Interviewer: A valine sits on a helix with glutamates close on either side. What protein presents this site?

Designer: A DUF7669 domain-containing protein from an unclassified Deinococcus, possibly just one domain of it. The binder is a nanobody. All structures and outcomes here come from comparing computed models, not from measurements.

Interviewer: The target sequence is: MTYRDEILDVVRDLVRDRPTRQFTLAEVIVEMQERGSACKIPTINTYVSSMMCVNAPRHRRKQYADFERVGPGQYRLL

The starting nanobody, numbered sequentially rather than by an antibody scheme, is: EVQLVESGGGLVQPGRSLTLSCAASGFTVSRYLMTWYRQAPGKQRELVAFIFRDTTLAADSVKGRFTISRDNAKNSIYLQMNSLRPEDTALYYCAALRRESPGSPRFRDYWGQGTQVTVSS

The predicted pose of the binder on its target:
């Protein structure tokens, strides 16, 4: 299972009952850490804020269309 | 009852340093993800830095200049701000991310009232 898969599992659980499907980077970090993930916090940040985010800031690597940034540290599951 | 009280703001000249403090009561800061945010007039709120367990992370805009830290004995977090610029002028808030109840997938941010930092040009 990849770190992206772990992050997606966490996000799906976080937003399951949220009509807006919104979550924060902080929530993902806390959940991943409490689940004992081997994914380090800086790596979680890179995945959520850049690689998995369609509207990541320019010059950042993006690779997947999983999330949209909607505010500071705040995202929506697509 | 959760309370967060920021202090240490003020008027400083560009290039100077300032240390902000956030004292917490009603919970133990070392157990929670703690964040500094800032908001300048007419701008969106910005995440500045956070600390969780043994890891800190700072926003790109302040990386290398600002450092978040924690003092468990004083149940407080700090923001050391060096090489201050006029664009750092803002109301600075600390926040704590807490679960609404044990095991809940729902979280709530608790916020302080903020402390003003003004960097004169």
């Amino acid at each position: 299972m990849t770190y992206r898969d772990e992050i997606l599992d966490v996000v799906r659980d976080l937003v399951r009952d949220r009509p807006t499907r919104q979550f924060t980077l902080a929530e993902v970090i806390v959940e991943m850490q409490e689940r004992g993930s081997a994914c380090k916090i800086p790596t979680i940040n890179t995945y959520v804020s850049s690689m998995m985010c369609v509207n990541a800031p320019r010059h950042r690597r993006k690779q997947y269309a999983d999330f949209e940034r909607v505010g500071p540290g705040q995202y929506r599951l697509l | 009852e959760v309370q967060l009280v920021e202090s240490g703001g003020g008027l400083v000249q560009p290039g100077r340093s300032l240390t902000l403090s956030c004292a917490a009561s009603g919970f133990t800061v070392s157990r929670y993800l703690m964040t500094w945010y800032r908001q300048a007039p007419g701008k969106q709120r910005e995440l500045v830095a956070f600390i969780f367990r043994d890891t800190t992370l700072a926003a790109d805009s302040v990386k290398g200049r600002f450092t978040i830290s924690r003092d468990n004995a004083k149940n407080s977090i700090y923001l050391q701000m060096n090489s201050l610029r006029p664009e750092d002028t803002a109301l600075y808030y600390c926040a704590a991310l807490r679960r609404e109840s044990p095991g809940s997938p729902r979280f709530r941010d608790y916020w302080g009232q903020g402390t003003q930092v003004t960097v004169s040009s």

The first trial is L57→I/A58→Y/R99→K/P105→L. What do the original residues touch?

Designer: In the binder's CDR2, L57 rests against target N45, while A58 has no stable partner. In CDR3, R99 forms salt bridges with target E31 and E34, and P105 makes a backbone hydrogen bond to target R18. The set is computed to be favorable and is carried forward. Those contacts persist, while L105 adds packing against target D13, L14 and E31, and I57 reaches target P42. Broader packing may explain the gain, though no substitution is isolated.

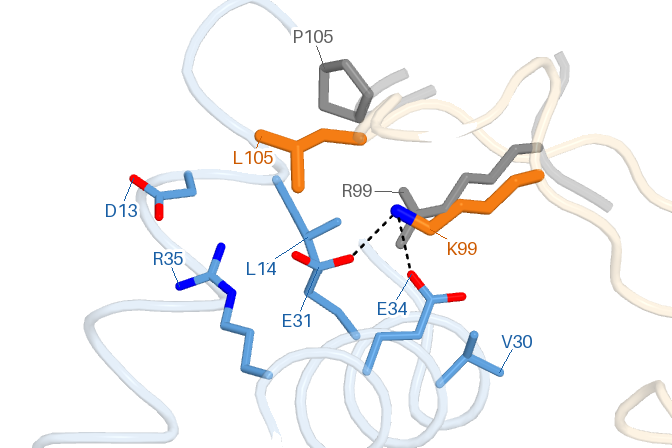
P105→L and R99→K, with old side chains gray, new ones orange, and target residues including D13, L14, E31 and E34 blue. The close-ups each come from a single predicted structure, whose polar contacts are dashed; the text goes by what most predictions agree on, which may be fewer bonds.

Interviewer: What about T55→V/I57→L/L105→P/R106→K?

Designer: T55, in CDR2, touches target I41 and P42, I57 and L105 hold the contacts just described, and R106 has no steady partner. This ranks far lower than the best design so far. Binder positions 55 and 57 both lose target P42, and the proline only grazes the target. Undoing the added packing probably contributes.

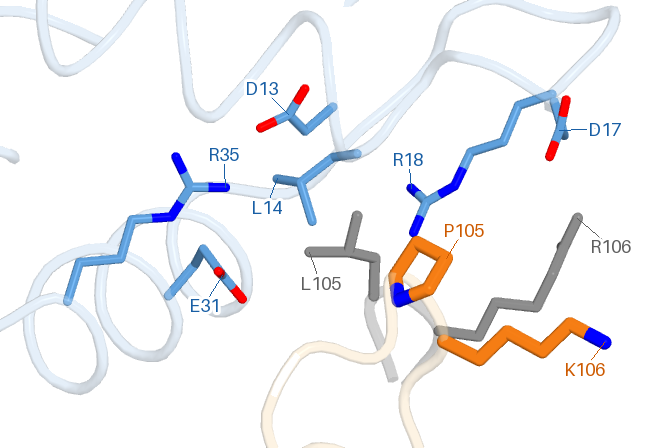
L105→P and R106→K beside target D13, L14, R18 and E31.

Interviewer: And E100→S/G103→K?

Designer: Neither CDR3 residue has a lasting target contact. The pair is a predicted gain and is kept. The new residues make no steady contact either, and binder K99 and L105 even lose some, so contacts don't explain it. A more positive loop might suit the nearby acidic helix.

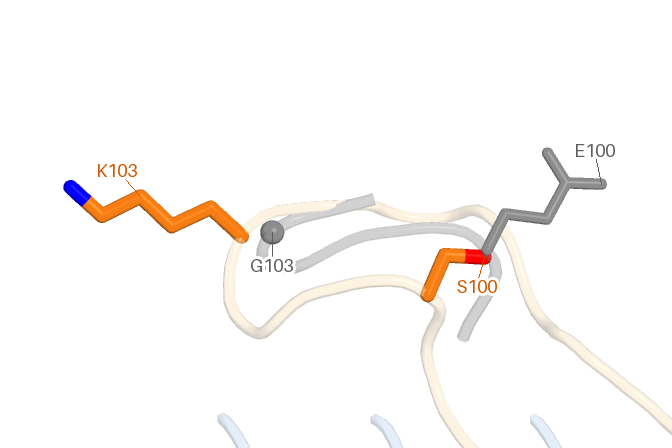
G103→K and E100→S, with no target residue near enough to draw.

Interviewer: How does T55→F/F107→R fare?

Designer: T55 lies against target I41 and P42, and F107, in CDR3, covers target L14, E27 and V30, the valine you mentioned. The variant ranks lower. F55 gains packing, and R107 forms salt bridges with target E31 and E34 but leaves L14 and E27. The binder's framework also loses target P72. The new charge pairs may not repay the lost packing.

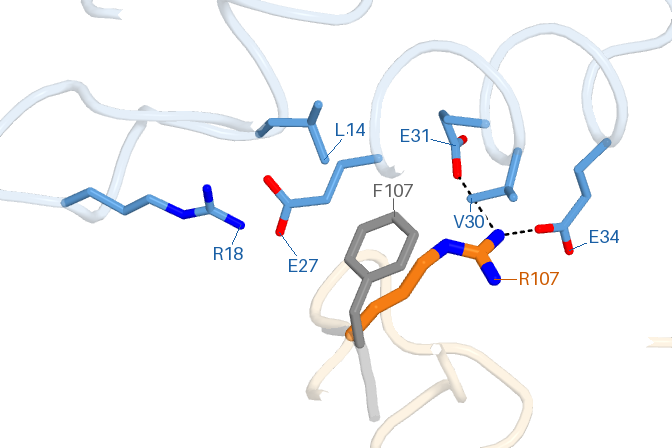
F107→R among target L14, E27, V30, E31 and E34.

Interviewer: What happens with I57→V/F107→D?

Designer: I57 contacts target P42 and N45, and F107 sits over target L14, E27 and V30. The predicted loss is large, and no reliable binding pose emerges. Aspartate would put negative charge near target E27 and E31, a plausible cause, although the shorter valine may contribute.

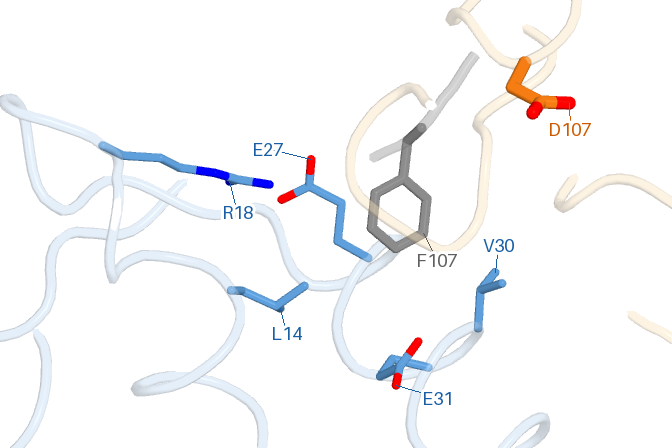
F107→D laid onto the earlier design's pose, near target L14, E27, V30 and E31.

Interviewer: And L33→I/T55→I?

Designer: L33, in CDR1, nestles against target A26, I29 and V30, and T55 against target I41 and P42. This ranks far lower. I55 keeps its partners, but I33 loses target I29, and neighboring CDR2 contacts slip. Branching closer to the backbone may fit poorly at binder position 33, though the two effects aren't separated.

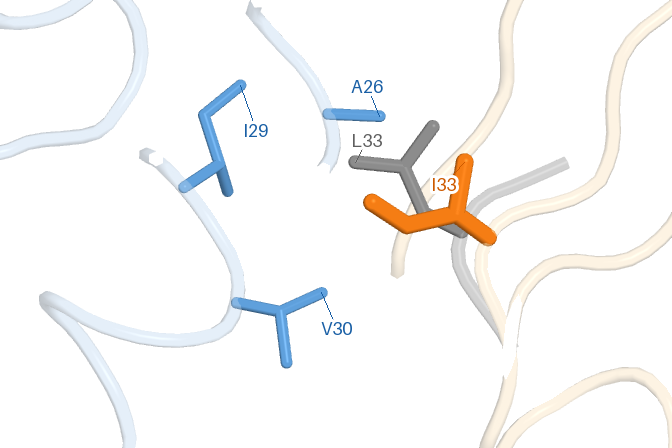
L33→I facing target A26, I29 and V30.

Interviewer: What does L97→R/F107→D do?

Designer: L97, in CDR3, leans on target A26 and E27, next to the patch under binder F107. The pair is computed to be strongly unfavorable. The nanobody has no dependable placement, so new contacts can't be read. Charges probably substitute poorly for this nonpolar surface.

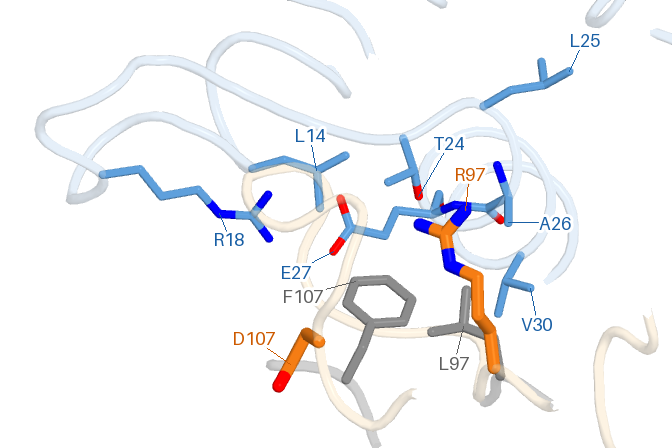
L97→R and F107→D overlaid on the earlier design's pose, with target L14, A26, E27 and V30.

Interviewer: How about F52→L/F107→D?

Designer: F52, in CDR2, spans target I29, V30, Q33 and I41, sharing V30 with binder F107. The result is a large predicted loss, with the pose unresolved. Removing both rings probably strips much of the helix's cover.

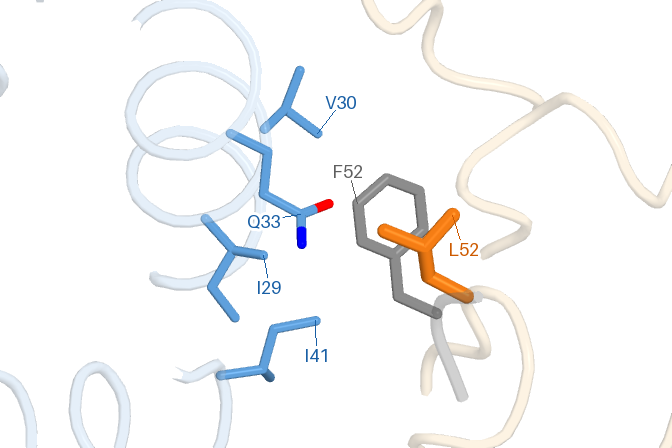
F52→L with target I29, V30, Q33 and I41.

Interviewer: And F52→Y/T55→A?

Designer: F52 holds that same patch, and T55 meets target I41 and P42. The ranking is essentially unchanged, so neither is adopted. Y52 keeps the phenylalanine's partners, while A55 retains only target I41. The site seems to tolerate a hydroxyl when the ring stays.

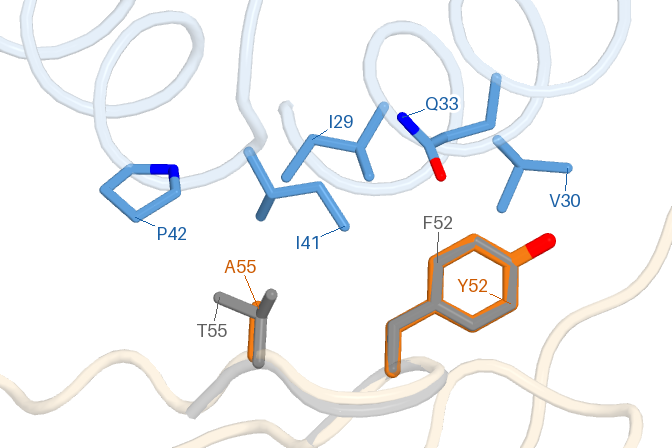
F52→Y and T55→A near target I29, V30, Q33, I41 and P42.

Interviewer: What comes of L33→I/S104→T/L105→F/F107→D?

Designer: L33 and F107 flank target V30, S104 brushes target E31, and L105 now rests on target D13 and E31. The variant ranks far lower, with no trustworthy pose. Every trial so far containing F107→D has behaved this way, which casts suspicion on the aspartate, although it never appears alone.

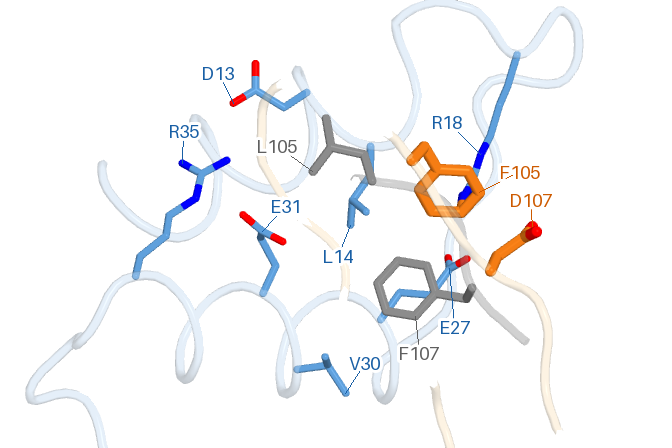
F107→D and L105→F alongside target D13, L14, E27, V30 and E31.

Interviewer: What about F50→I/T55→A?

Designer: F50, in CDR2, touches target I29 and I41, and T55 touches target I41 and P42. This ranks higher and becomes the best design so far. I50 only skims target L25 and I29, A55 keeps target I41, and binder I57 shifts from target P42 to I41. Smaller side chains may let CDR2 settle differently. T55→A also appeared in a neutral pair, which hints at a role for I50 without proving it.

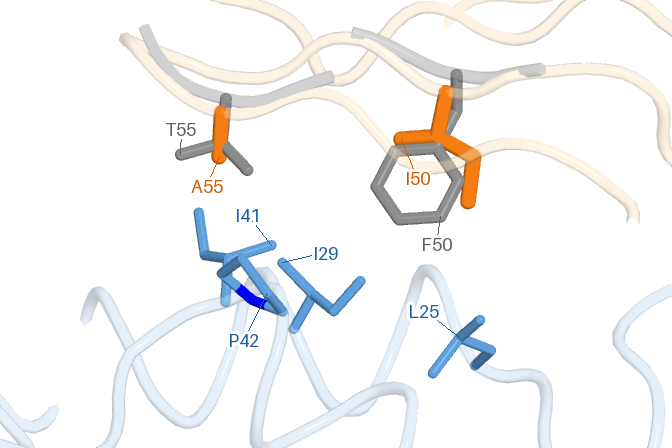
T55→A and F50→I beside target L25, I29, I41 and P42.

Interviewer: How does F52→V/I57→L/K99→S/F107→L compare?

Designer: F52, K99 and F107 all touch target V30, K99 also pairs with target E31, and I57 meets target I41 and N45. The predicted loss is large. L57 keeps its partners, but V52 retains only target I41, L107 only target E27, and S99 hardly reaches the helix. The shorter side chains probably leave it poorly covered.

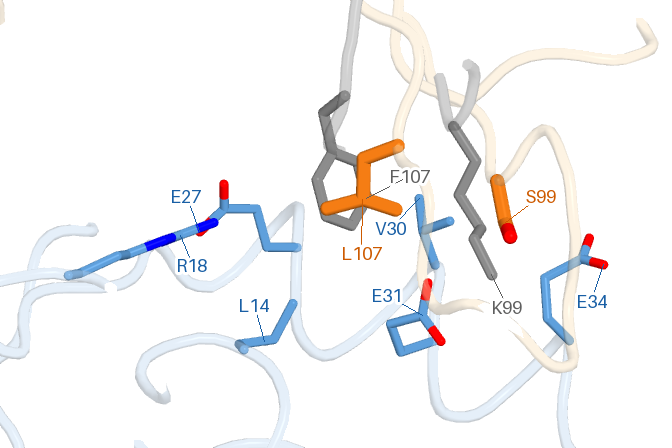
F107→L and K99→S near target L14, E27, V30, E31 and E34.

Interviewer: And F52→L/R53→Q/A55→S/K99→H?

Designer: F52 stretches from the target's helix to its I41, which binder A55 also touches. R53 hydrogen-bonds to target Q33, and K99 pairs with target E31. The set is computed to be strongly unfavorable. Q53 keeps the hydrogen bond and S55 its contact, but L52 loses target I29, V30 and Q33, and H99 trades the salt bridge for a hydrogen bond. The missing ring and positive charges could all matter.

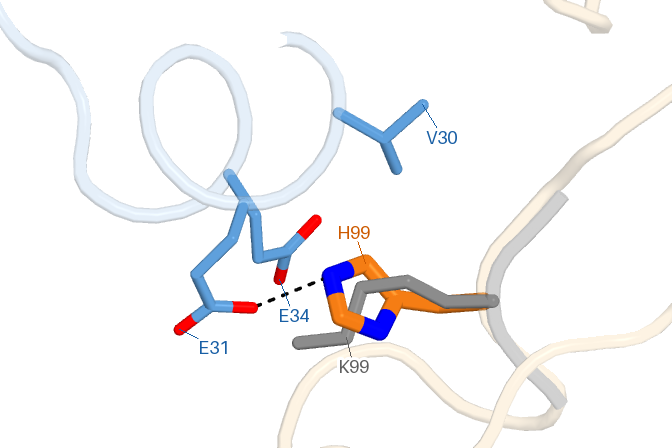
K99→H facing target V30, E31 and E34.

Interviewer: What follows from R53→Q/A55→Y/K99→D/F107→K?

Designer: The original residues' target partners include Q33, I41, E31 and V30, respectively. This ranks far lower, and no convincing pose forms. Aspartate at binder position 99 would face glutamates, so repulsion may compound the loss of the ring at 107.

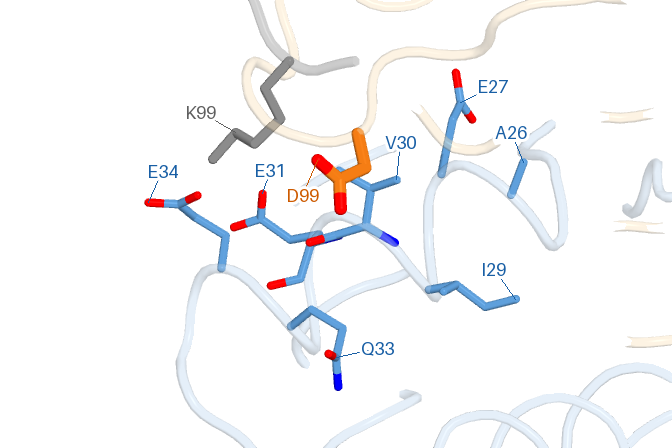
K99→D placed on the earlier design's pose, near target E27, V30, E31 and E34.

Interviewer: How about L97→F/L105→N?

Designer: L97 contacts target A26 and E27, and L105 contacts target D13 and E31. The pair is a predicted loss. N105 hydrogen-bonds to the backbone of target D13 and picks up target L14 and R18, while F97 loses target E27. The ring may fit poorly, or the polar bonds may not repay the cost of shedding water.

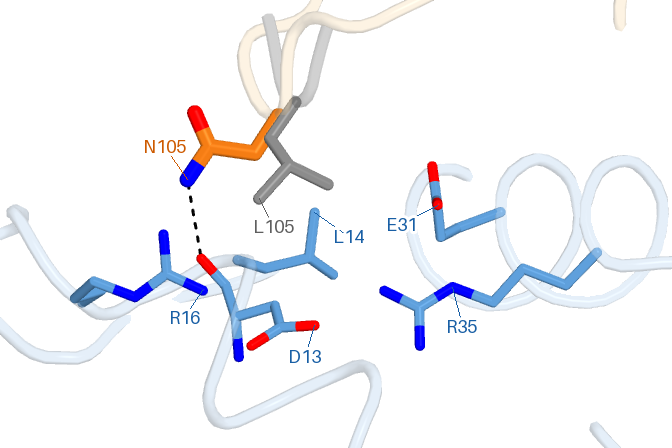
L105→N with target D13, L14, R16, E31 and R35.

Interviewer: And L33→F/F107→K?

Designer: L33 sits on target A26, I29 and V30, and F107 on target L14, E27 and V30. The variant ranks far lower, and its placement is uncertain. Crowding at binder position 33 and lost aromatic packing at 107 are both plausible.

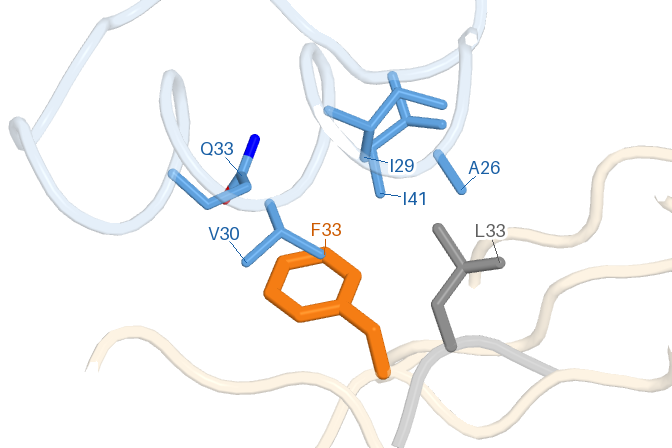
L33→F beside target A26, I29, V30, Q33 and I41.

Interviewer: What does I50→V/R53→S/P102→N/F107→H give?

Designer: I50 lightly touches target L25 and I29, and P102 grazes target E34. R53 bonds to target Q33, and F107 covers its usual patch. It gives a large predicted loss. V50, S53 and N102 have no stable contacts, and H107 keeps target E27 and V30 but loses L14. Losing the Q33 bond and L14 packing may be responsible.

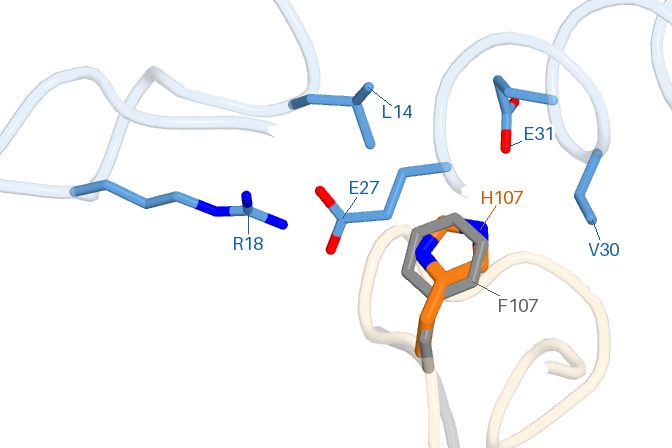
F107→H among target L14, R18, E27, V30 and E31.

Interviewer: Which design is best overall?

Designer: The one carrying F50→I/T55→A/L57→I/A58→Y/R99→K/E100→S/G103→K/P105→L. It ranks far higher than the start, with a confidently predicted interface.

Its sequence is: EVQLVESGGGLVQPGRSLTLSCAASGFTVSRYLMTWYRQAPGKQRELVAIIFRDATIYADSVKGRFTISRDNAKNSIYLQMNSLRPEDTALYYCAALRKSSPKSLRFRDYWGQGTQVTVSS

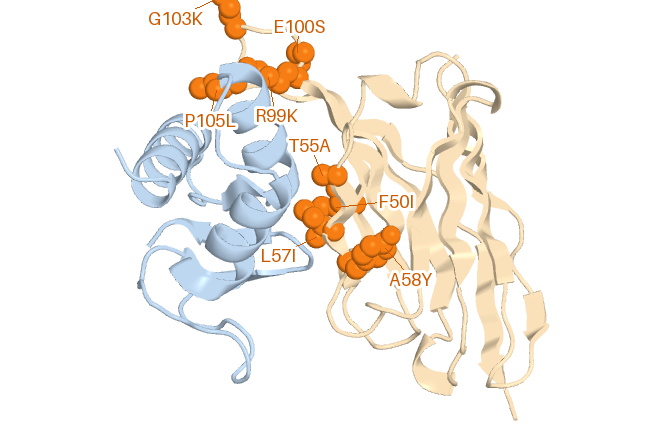
The whole final complex, with the target pale blue, the binder pale orange, and side chains that differ from the start as orange spheres.

Interviewer: So what does this target want from a binder?

Designer: The predictions favor nonpolar cover around target V30 and its helical neighbors, supplied by leucines at binder positions 33 and 97, phenylalanine at 107, and phenylalanine or tyrosine at 52. Around that core, they favor binder K99 pairing with target E31, R53 bonding to target Q33, and L105 lying against target D13 and E31, in a more positive CDR3. Near target I41, they favor the compact binder combination of I50, A55 and I57. The modelled framework contributes too, with D60 meeting target H59 and R60, and R45 and L47 against target P72.

They argue against charge at binder position 107, especially aspartate, and against removing the ring at 52, reshaping the core leucines, or dropping the positive charge at 99. Because substitutions always come in groups, each preference is an inference, but the pattern suggests that extra polar contacts don't make up for lost packing on this helix.